# Editing a minibinder against tRNA-queuosine alpha-mannosyltransferase

A helical tryptophan is the landmark of this site on tRNA-queuosine alpha-mannosyltransferase. Leucines and a phenylalanine extend the hydrophobic surface from it toward a valine-rich strand. A computed assessment of modelled structures, with no laboratory measurement, lies behind every contact and effect on binding described here.

Target sequence: MRINWCIQSARVRTETSSMATMSLVSDVVVFNSHFNMDSFLSSILPFMKKIPDHRPKDLAQQIRPKCVVMNYPVQFPDVSSLLPEHKRTRHPCSEKRSEDDDIIRKRGRQSQDDDVIRQSSLLRPPCGSKTIGTPVREVASAAQVKPLHIVWPHRWEHDKNPELFFNTLLRLKEKLLDFHVSVLGETFTDVPEIFSLARVSLDSNILNWGFLPSKDHYLQVLCDADVVVSTAKHEFFGVAMLEAVHCGCFPLCPKALVYPEIFPEQYLYSTPEQLCKRLQELCRRPDLAREHITMVDTSLYSWTSLKTQFQSLLTSDGP

Starting 65-residue minibinder: MYVPIIFPFYDDDGDPSASVLFVDRDDNHFLFFRVNGDGEVEYEYYFDSAEEVLDFLEEFFEDRR

Here is the predicted structure of the unmutated complex.
């Protein structure tokens, strides 16, 4: 029976070969992105060359017709009360108050028995006090403009490449550029050594550092921030980056992983030098980030927008 | 008829993992289970409607951040 085969395959120690076996017996294989789909299919080939009786080309060709991309659904909280003046939209479409649902209240009611699978992965520090956007003046050369506020919203792990981020900030500091930084994320057993060095070297620039237990404080930090930077070497989907864009941050992402599928070219960097140049420009002209109208429609990744695709998957009318 | 639907992925540590949904569209029966990197079933859930599955998936995807 196909169900018993899938259960047995899933209960074997998960390896690329086990994932390939389950994919062969499945009718549909769902990925959150084309990047994740292509990465999976490409990983089959090198492994299958070690198995005498298999032909790696045939496996990927058999699995590929079953593959469907369904983007990862993201819960976007209503942050309209947290946004500083310069981030509030004046466009009538901002009257889409359909996102005023209390996500916390919904979770509490629906998930009483499912606590193991539901965690708030938003991590949140105390935010700075209310940010008042600096009014634009015709002559801004002598006016004090608040330093650019940069956020790094990753877990403190080597695969997030904190070295690239902190080395870039140190170069900005060597160029006498003024900025603030919030370095937000959970820590695990093996915290990269660069964090200790960066804490000292960037002490005067730091607004927030580490894990913030309050989701409301985390959202306030994102709402107050100007730029969000990813330096990830591995990325599941980029939920933290999408949440920061929802909070009105200007995103800077690698031209790699899933990011090109989500973010237009203007938000992508290919080299450390490109990242540094983009941040230098924004440090000199914070208005470029603060007045920016995002080209990313985050509502496309909401459960409301994606639910129909998952619903079709569950019915006879299929995808 | 059973429709086995698989969600293969690599976690933040780069380890392969999967969630599996069995759909019996004819009988409106649904079995969901998640397998960890060690091949152990972490949890199993049964549903009697697509609506219940959709409500569960909404919360399940929040957990993966």
């Amino acid at each position: 029976m196909r169900i018993n085969w899938c259960i047995q395959s899933a209960r074997v120690r998960t390896e690329t070969s086990s994932m390939a076996t389950m994919s062969l017996v499945s009718d549909v294989v769902v990925f959150n992105s084309h990047f994740n789909m292509d990465s999976f299919l490409s990983s089959i080939l090198p492994f299958m060359k070690k198995i005498p009786d298999h032909r790696p080309k045939d496996l990927a060709q058999q699995i590929r017709p079953k593959c469907v991309v369904m983007n990862y659904p993201v819960q976007f909280p209503d942050v309209s009360s947290l946004l500083p003046e310069h981030k509030r939209t004046r466009h009538p479409c901002s009257e889409k108050r359909s996102e005023d649902d209390d996500i916390i209240r919904k979770r509490g009611r629906q998930s009483q028995d499912d606590d193991v699978i539901r965690q708030s992965s938003l991590l949140r520090p105390p935010c700075g006090s209310k940010t008042i956007g600096t009014p634009v003046r015709e002559v801004a050369s002598a006016a004090q403009v608040k330093p650019l506020h940069i956020v790094w919203p990753h877990r403190w792990e080597h695969d997030k490449n904190p070295e690239l981020f902190f080395n870039t900030l140190l170069r900005l500091k060597e160029k006498l550029l003024d900025f603030h930084v919030s370095v937000l994320g959970e820590t695990f057993t093996d915290v990269p050594e660069i964090f200790s060095l960066a804490r000292v070297s960037l002490d005067s620039n730091i607004l927030n550092w580490g894990f913030l237990p309050s989701k409301d404080h985390y959202l306030q930090v994102l709402c107050d921030a100007d730029v969000v930077v990813s330096t990830a070497k591995h990325e599941f989907f980029g939920v933290a980056m999408l949440e920061a864009v929802h909070c009105g941050c200007f995103p800077l992402c690698p031209k790699a992983l899933v990011y090109p599928e989500i973010f237009p070219e203007q938000y992508l960097y290919s080299t450390p030098e490109q990242l540094c140049k983009r941040l230098q420009e924004l440090c000199r002209r914070p208005d470029l980030a603060r007045e920016h109208i995002t080209m990313v429609d985050t509502s496309l990744y909401s459960w409301t927008s994606l639910k129909t695709q998952f619903q079709s998957l569950l019915t006879s009318d299929g995808p | 008829m059973y429709v086995p639907i698989i969600f293969p992925f690599y976690d933040d540590d780069g380890d392969p993992s999967a969630s599996v949904l069995f759909v019996d569209r004819d009988d409106n029966h649904f079995l969901f289970f998640r397998v960890n990197g060690d091949g152990e079933v972490e949890y199993e859930y049964y549903f009697d409607s697509a609506e219940e599955v959709l409500d569960f998936l909404e919360e399940f995807f929040e957990d993966r951040r």

In the starting model, the binder's first strand pairs with the target backbone at V28 and V30, while its helix lies over the target's W303, F310 and L314. Edits always refer to binder residues, and each round is made on, and compared with, the best design so far.

## The first strand and the periphery

Round 1, I6V/R65S, is computed to be neutral. The binder's I6 rests on the target's M22 and S26 and makes backbone hydrogen bonds with V28 and V30, whereas valine only grazes V30 in a shifted pose. Position 65 trades a faint contact with the target's E243 for one with K215. The contacts do not explain why the weakened pairing costs so little, and the starting design stays.

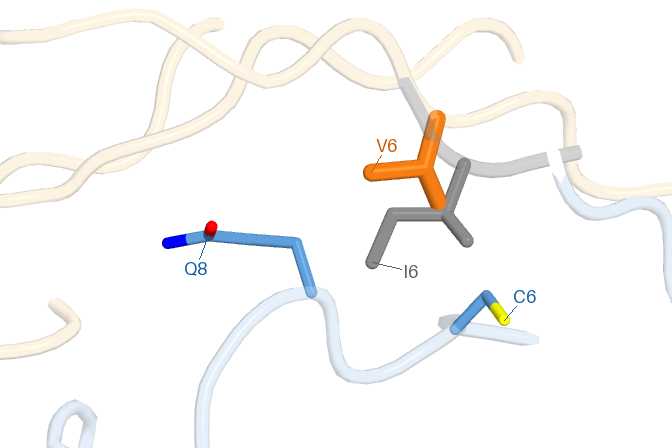
I6V near the target's C6 and Q8, with the old binder laid onto the new pose; in all close-ups the old side chain is gray, the new one orange and target residues blue. Only one of the repeated predictions is pictured each time, with dashes for its possible hydrogen bonds; a bond that most other predictions lack is treated as absent in the text.

In round 2, Y2R/E59R also computes as neutral and is set aside. The binder's Y2 only brushes the target's R2 and D27, and arginine finds no lasting partner. Position 59 makes no steady contact with either charge, which may be why reversing it is tolerated.

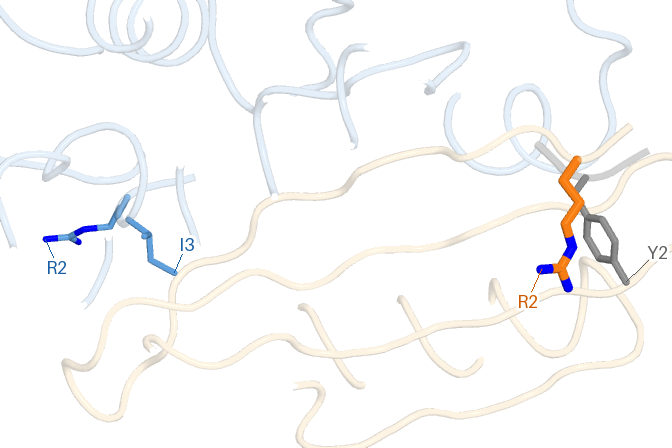
Y2R, with the target's R2 and I3.

Round 3, D12P/E62L, leaves the computed result essentially unchanged and is not kept. Proline gives up the aspartate's salt bridge to the target's R155 and meets V239 as the pose shifts. Leucine at 62 lies against the target's Q75, as glutamate did. The salt bridge also disappears in the previous two rounds, so it seems dispensable.

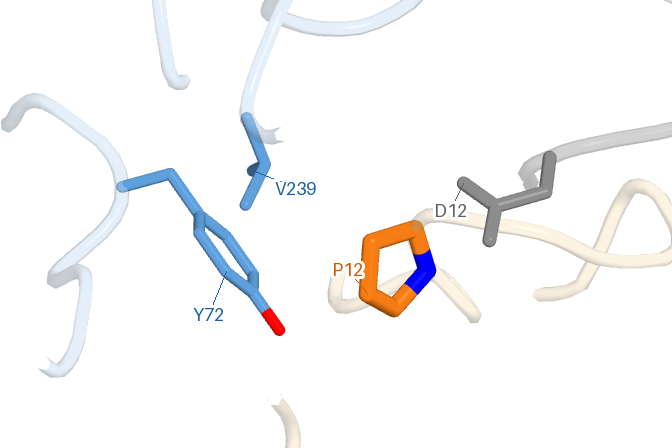
D12P beside the target's Y72 and V239, with the old binder laid onto the new pose.

## The helix and the surrounding contacts

Round 4, I5A/L54F, is computed to be unfavorable and is dropped. Beforehand, the binder's I5 sits against the target's V28 and L313, and L54 nestles among W303, K307, F310, Q311 and L314. Afterward, the binder cannot be placed reliably. Alanine may leave a gap, or phenylalanine may crowd a space suited to leucine, but the paired edits cannot be separated.

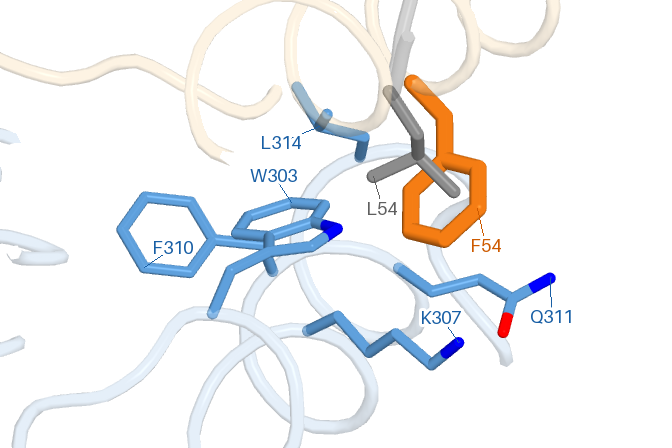
L54F, with the target's W303, K307, F310, Q311 and L314.

D63S, in round 5, has a neutral computed effect. Neither aspartate nor serine at this helix position engages the target consistently. Contacts along the binder's first strand rearrange without net benefit, and the starting design remains the reference.

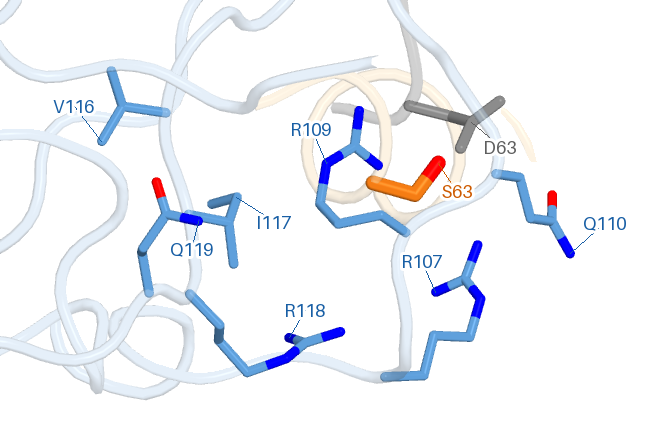
D63S, with target residues including R107, R109, V116 and R118.

Round 6, A18F/E62Y, is computed to be favorable and gives a new best design so far. Alanine at 18 touches the target's M19, whereas phenylalanine reaches A10, T14 and M22. At 62, tyrosine extends the glutamate's contact with the target's Q75 across P73 and V74. The binder's F7 also picks up the target's L313. Both new rings plausibly bury more nonpolar surface, though neither can be credited alone.

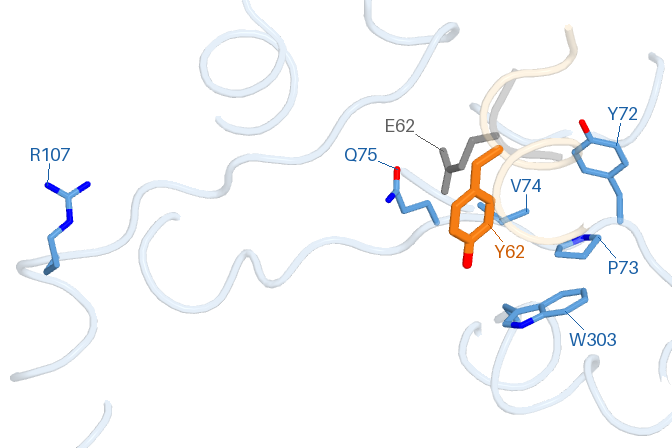
E62Y, with target residues including P73, V74, Q75 and W303.

For round 7, Y2F/E58D, the computed effect is unfavorable, and neither edit is kept. Phenylalanine stays against the target's I3, but the backbone hydrogen bond from position 2 to the target's R2 is lost. Aspartate at 58 retains the contact with the target's W303 and adds a hydrogen bond to Q75. Elsewhere, the binder's F7 leaves the target's F310, and the binder's F22 leaves I3. The lost packing may outweigh the new polar bond.

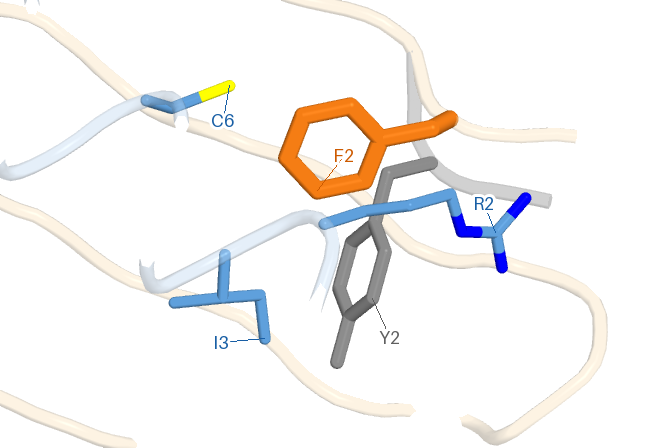
Y2F, with the target's R2, I3 and C6.

## The sheet and its adjoining loops

Round 8, F7L/S17L, is computed to be neutral and is not adopted. The binder's F7 spans the target's V30, F310 and L313, of which leucine keeps only V30. Position 17 stays marginal, skimming the target's M19 before and after. The pose shifts, and new contacts, including a hydrogen bond from the binder's R25 to the target's T315 backbone, may offset the losses.

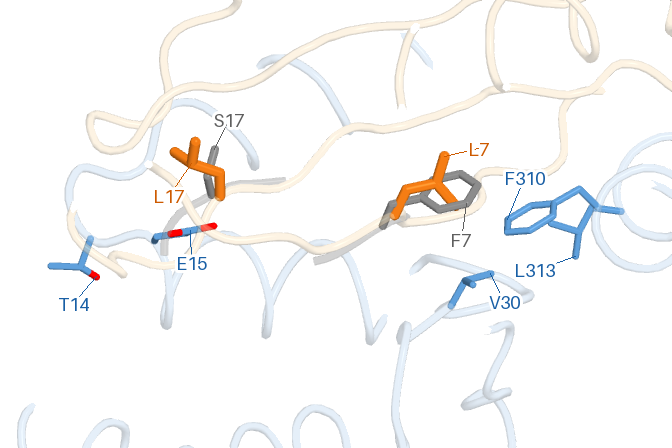
F7L and S17L, with the target's T14, E15, V30, F310 and L313.

Round 9, F7I/F30Y, likewise computes as neutral, leaving the best design so far in place. In a shifted pose, isoleucine loses the target's F310 and L313 and scarcely reaches V30. The binder's F30 rests on the target's L314, which tyrosine only brushes. The thinner contacts do not account for the steady outcome, but these two rounds suggest that position 7 can do without a ring.

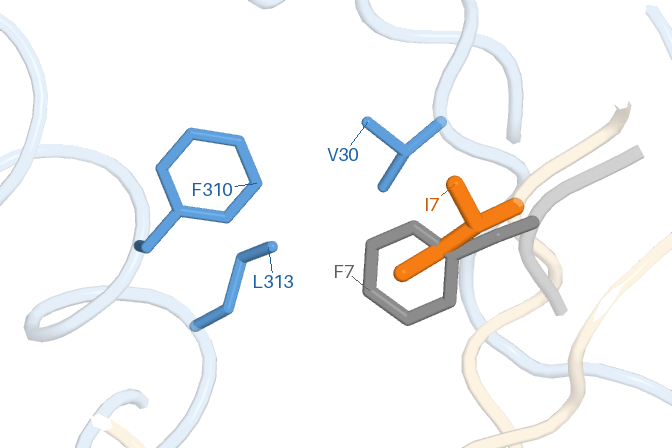
F7I, with the target's V30, F310 and L313.

In round 10, Y2K/Y62E is computed to be unfavorable and is discarded. Lysine lies against the target's D27, giving up the tyrosine's contacts with the target's R2 and I3. Glutamate at 62 keeps the target's Q75 but loses P73 and V74. The pose moves, and the binder's I5, F7 and V23 each lose a hydrophobic partner. This fits a useful role for tyrosine at 62, although the edit at 2 could share the cost.

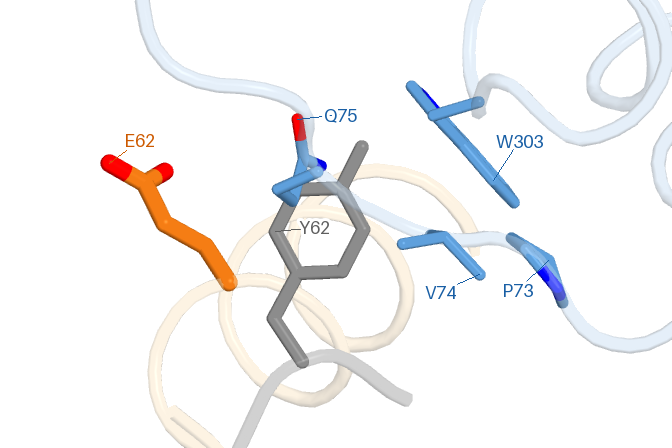
Y62E, with the target's P73, V74, Q75 and W303.

Round 11, P16N, is computed to be strongly favorable and joins the best design so far. Proline in this binder loop makes a backbone hydrogen bond to the target's T14 and lies against E15 and M19, whereas asparagine only grazes M19. These local losses cannot explain the gain. Removing proline's backbone constraint may let the binder settle differently: the pose shifts, its I6 meets the target's S23, and its Y62 hydrogen-bonds to the target's W303 backbone.

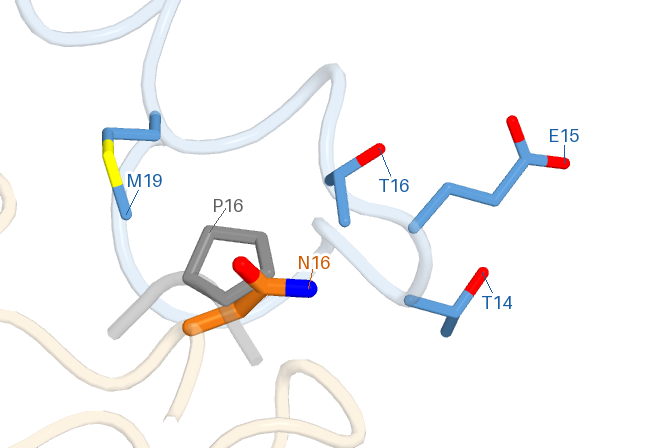
P16N, with the target's T14, E15, T16 and M19.

## The helix face and the strand alongside it

The computed effect of round 12, R64L, is unfavorable, so arginine stays. Both side chains make only glancing contact with the target's Y72, which leaves the direct contacts uninformative. The hydrogen bond from the binder's Y62 to the target's W303 backbone disappears, hinting at an indirect effect on how the helix sits.

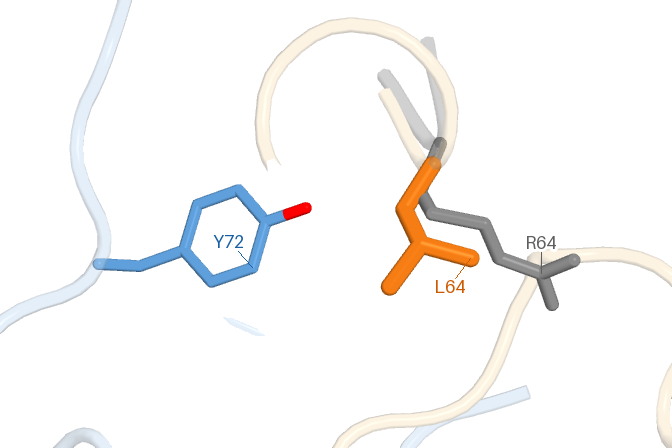
R64L, with the target's Y72.

Round 13, I5E/V41Y, is computed to be strongly unfavorable and is rejected. The binder's I5 lies against the target's V28 and L313, and V41 against R11; after the edits, no dependable pose emerges. Burying a carboxylate between hydrophobic side chains is a likely cost, though the bulky tyrosine may contribute. Both rounds that replace I5 lose a reliable pose, each with a second edit present.

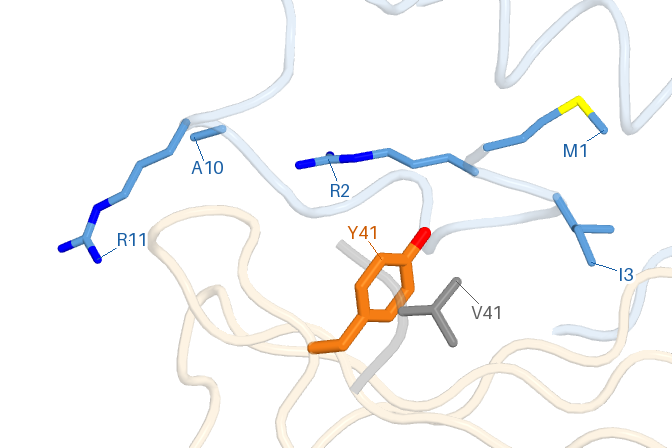
V41Y, with the target's M1, R2, I3, A10 and R11.

L54T, in round 14, is also computed to be strongly unfavorable, and leucine is retained. Threonine keeps the target's K307 and Q311 but no longer reaches W303, F310 or L314. The two contacts gained in round 11 vanish as well. This single edit isolates the importance of position 54, where a short, polar side chain probably leaves the hydrophobic hollow unfilled.

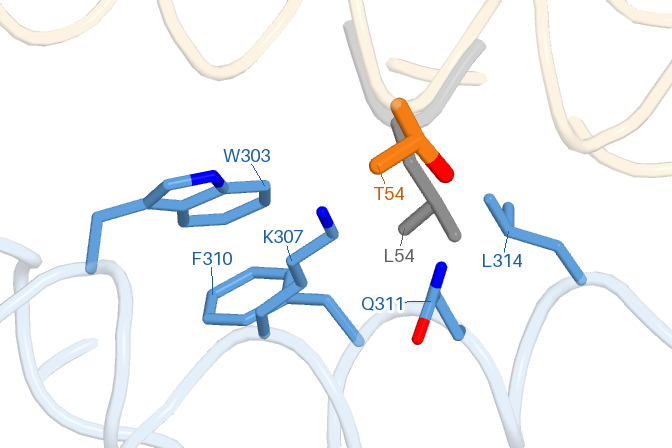
L54T, with the target's W303, K307, F310, Q311 and L314.

Round 15, P8Y/R65Q, is computed to be favorable, and both edits are kept. Tyrosine preserves the proline's packing on the target's M19, V29 and F31 and adds hydrogen bonds to S23 and the M19 backbone. It also pairs backbone to backbone with the target's V30, plausibly because it has the amide hydrogen that proline lacks. At 65, arginine rests on the target's Y72, whereas glutamine lies against V74 and V239, hydrogen-bonds to the backbone of P73 and Q75, and bonds through its own backbone to K215. The pose shifts, and either edit could carry the gain.

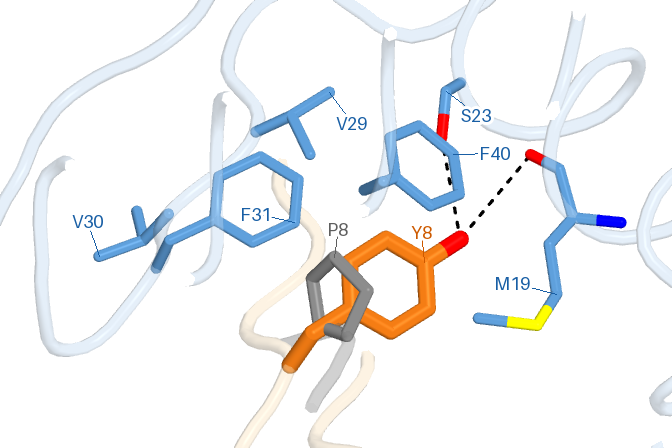
P8Y, with the target's M19, S23, V29, V30, F31 and F40.

## The resulting interface

The best design overall carries P8Y/P16N/A18F/E62Y/R65Q. It is computed to be far more favorable than the start, with a confidently predicted interface.

Final sequence: MYVPIIFYFYDDDGDNSFSVLFVDRDDNHFLFFRVNGDGEVEYEYYFDSAEEVLDFLEEFFYDRQ

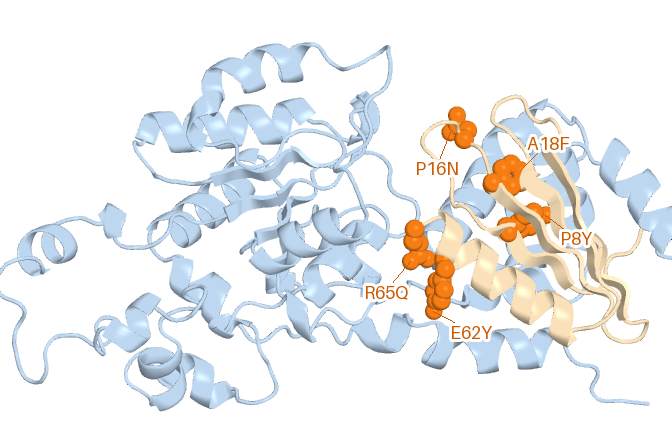
The whole final complex, with the target pale blue, the binder pale orange and side chains that differ from the start as orange spheres.

The predictions favor a binder that pairs with the target's V28–V30 strand and covers the hydrophobic surface of W303, F310 and L314. Leucine at binder position 54 is the best-supported requirement. Isoleucine at 5, against the target's V28, also appears important, though it is never edited alone. Asparagine is clearly preferred to proline at 16, and arginine to leucine at 64.

On evidence from paired edits, the predictions also favor a tyrosine at 8 that both packs and hydrogen-bonds, aromatic side chains at 18 and 62, and glutamine at 65 near the target's P73–Q75 loop. Tyrosine at 2 and glutamate at 58 are worth retaining. Position 7 tolerates other large hydrophobic residues, while the edits tried at 12, 59 and 63 make little difference. The changes to avoid are chiefly a short, polar residue at 54 and, less certainly, a bulky ring there or a small or charged residue at 5.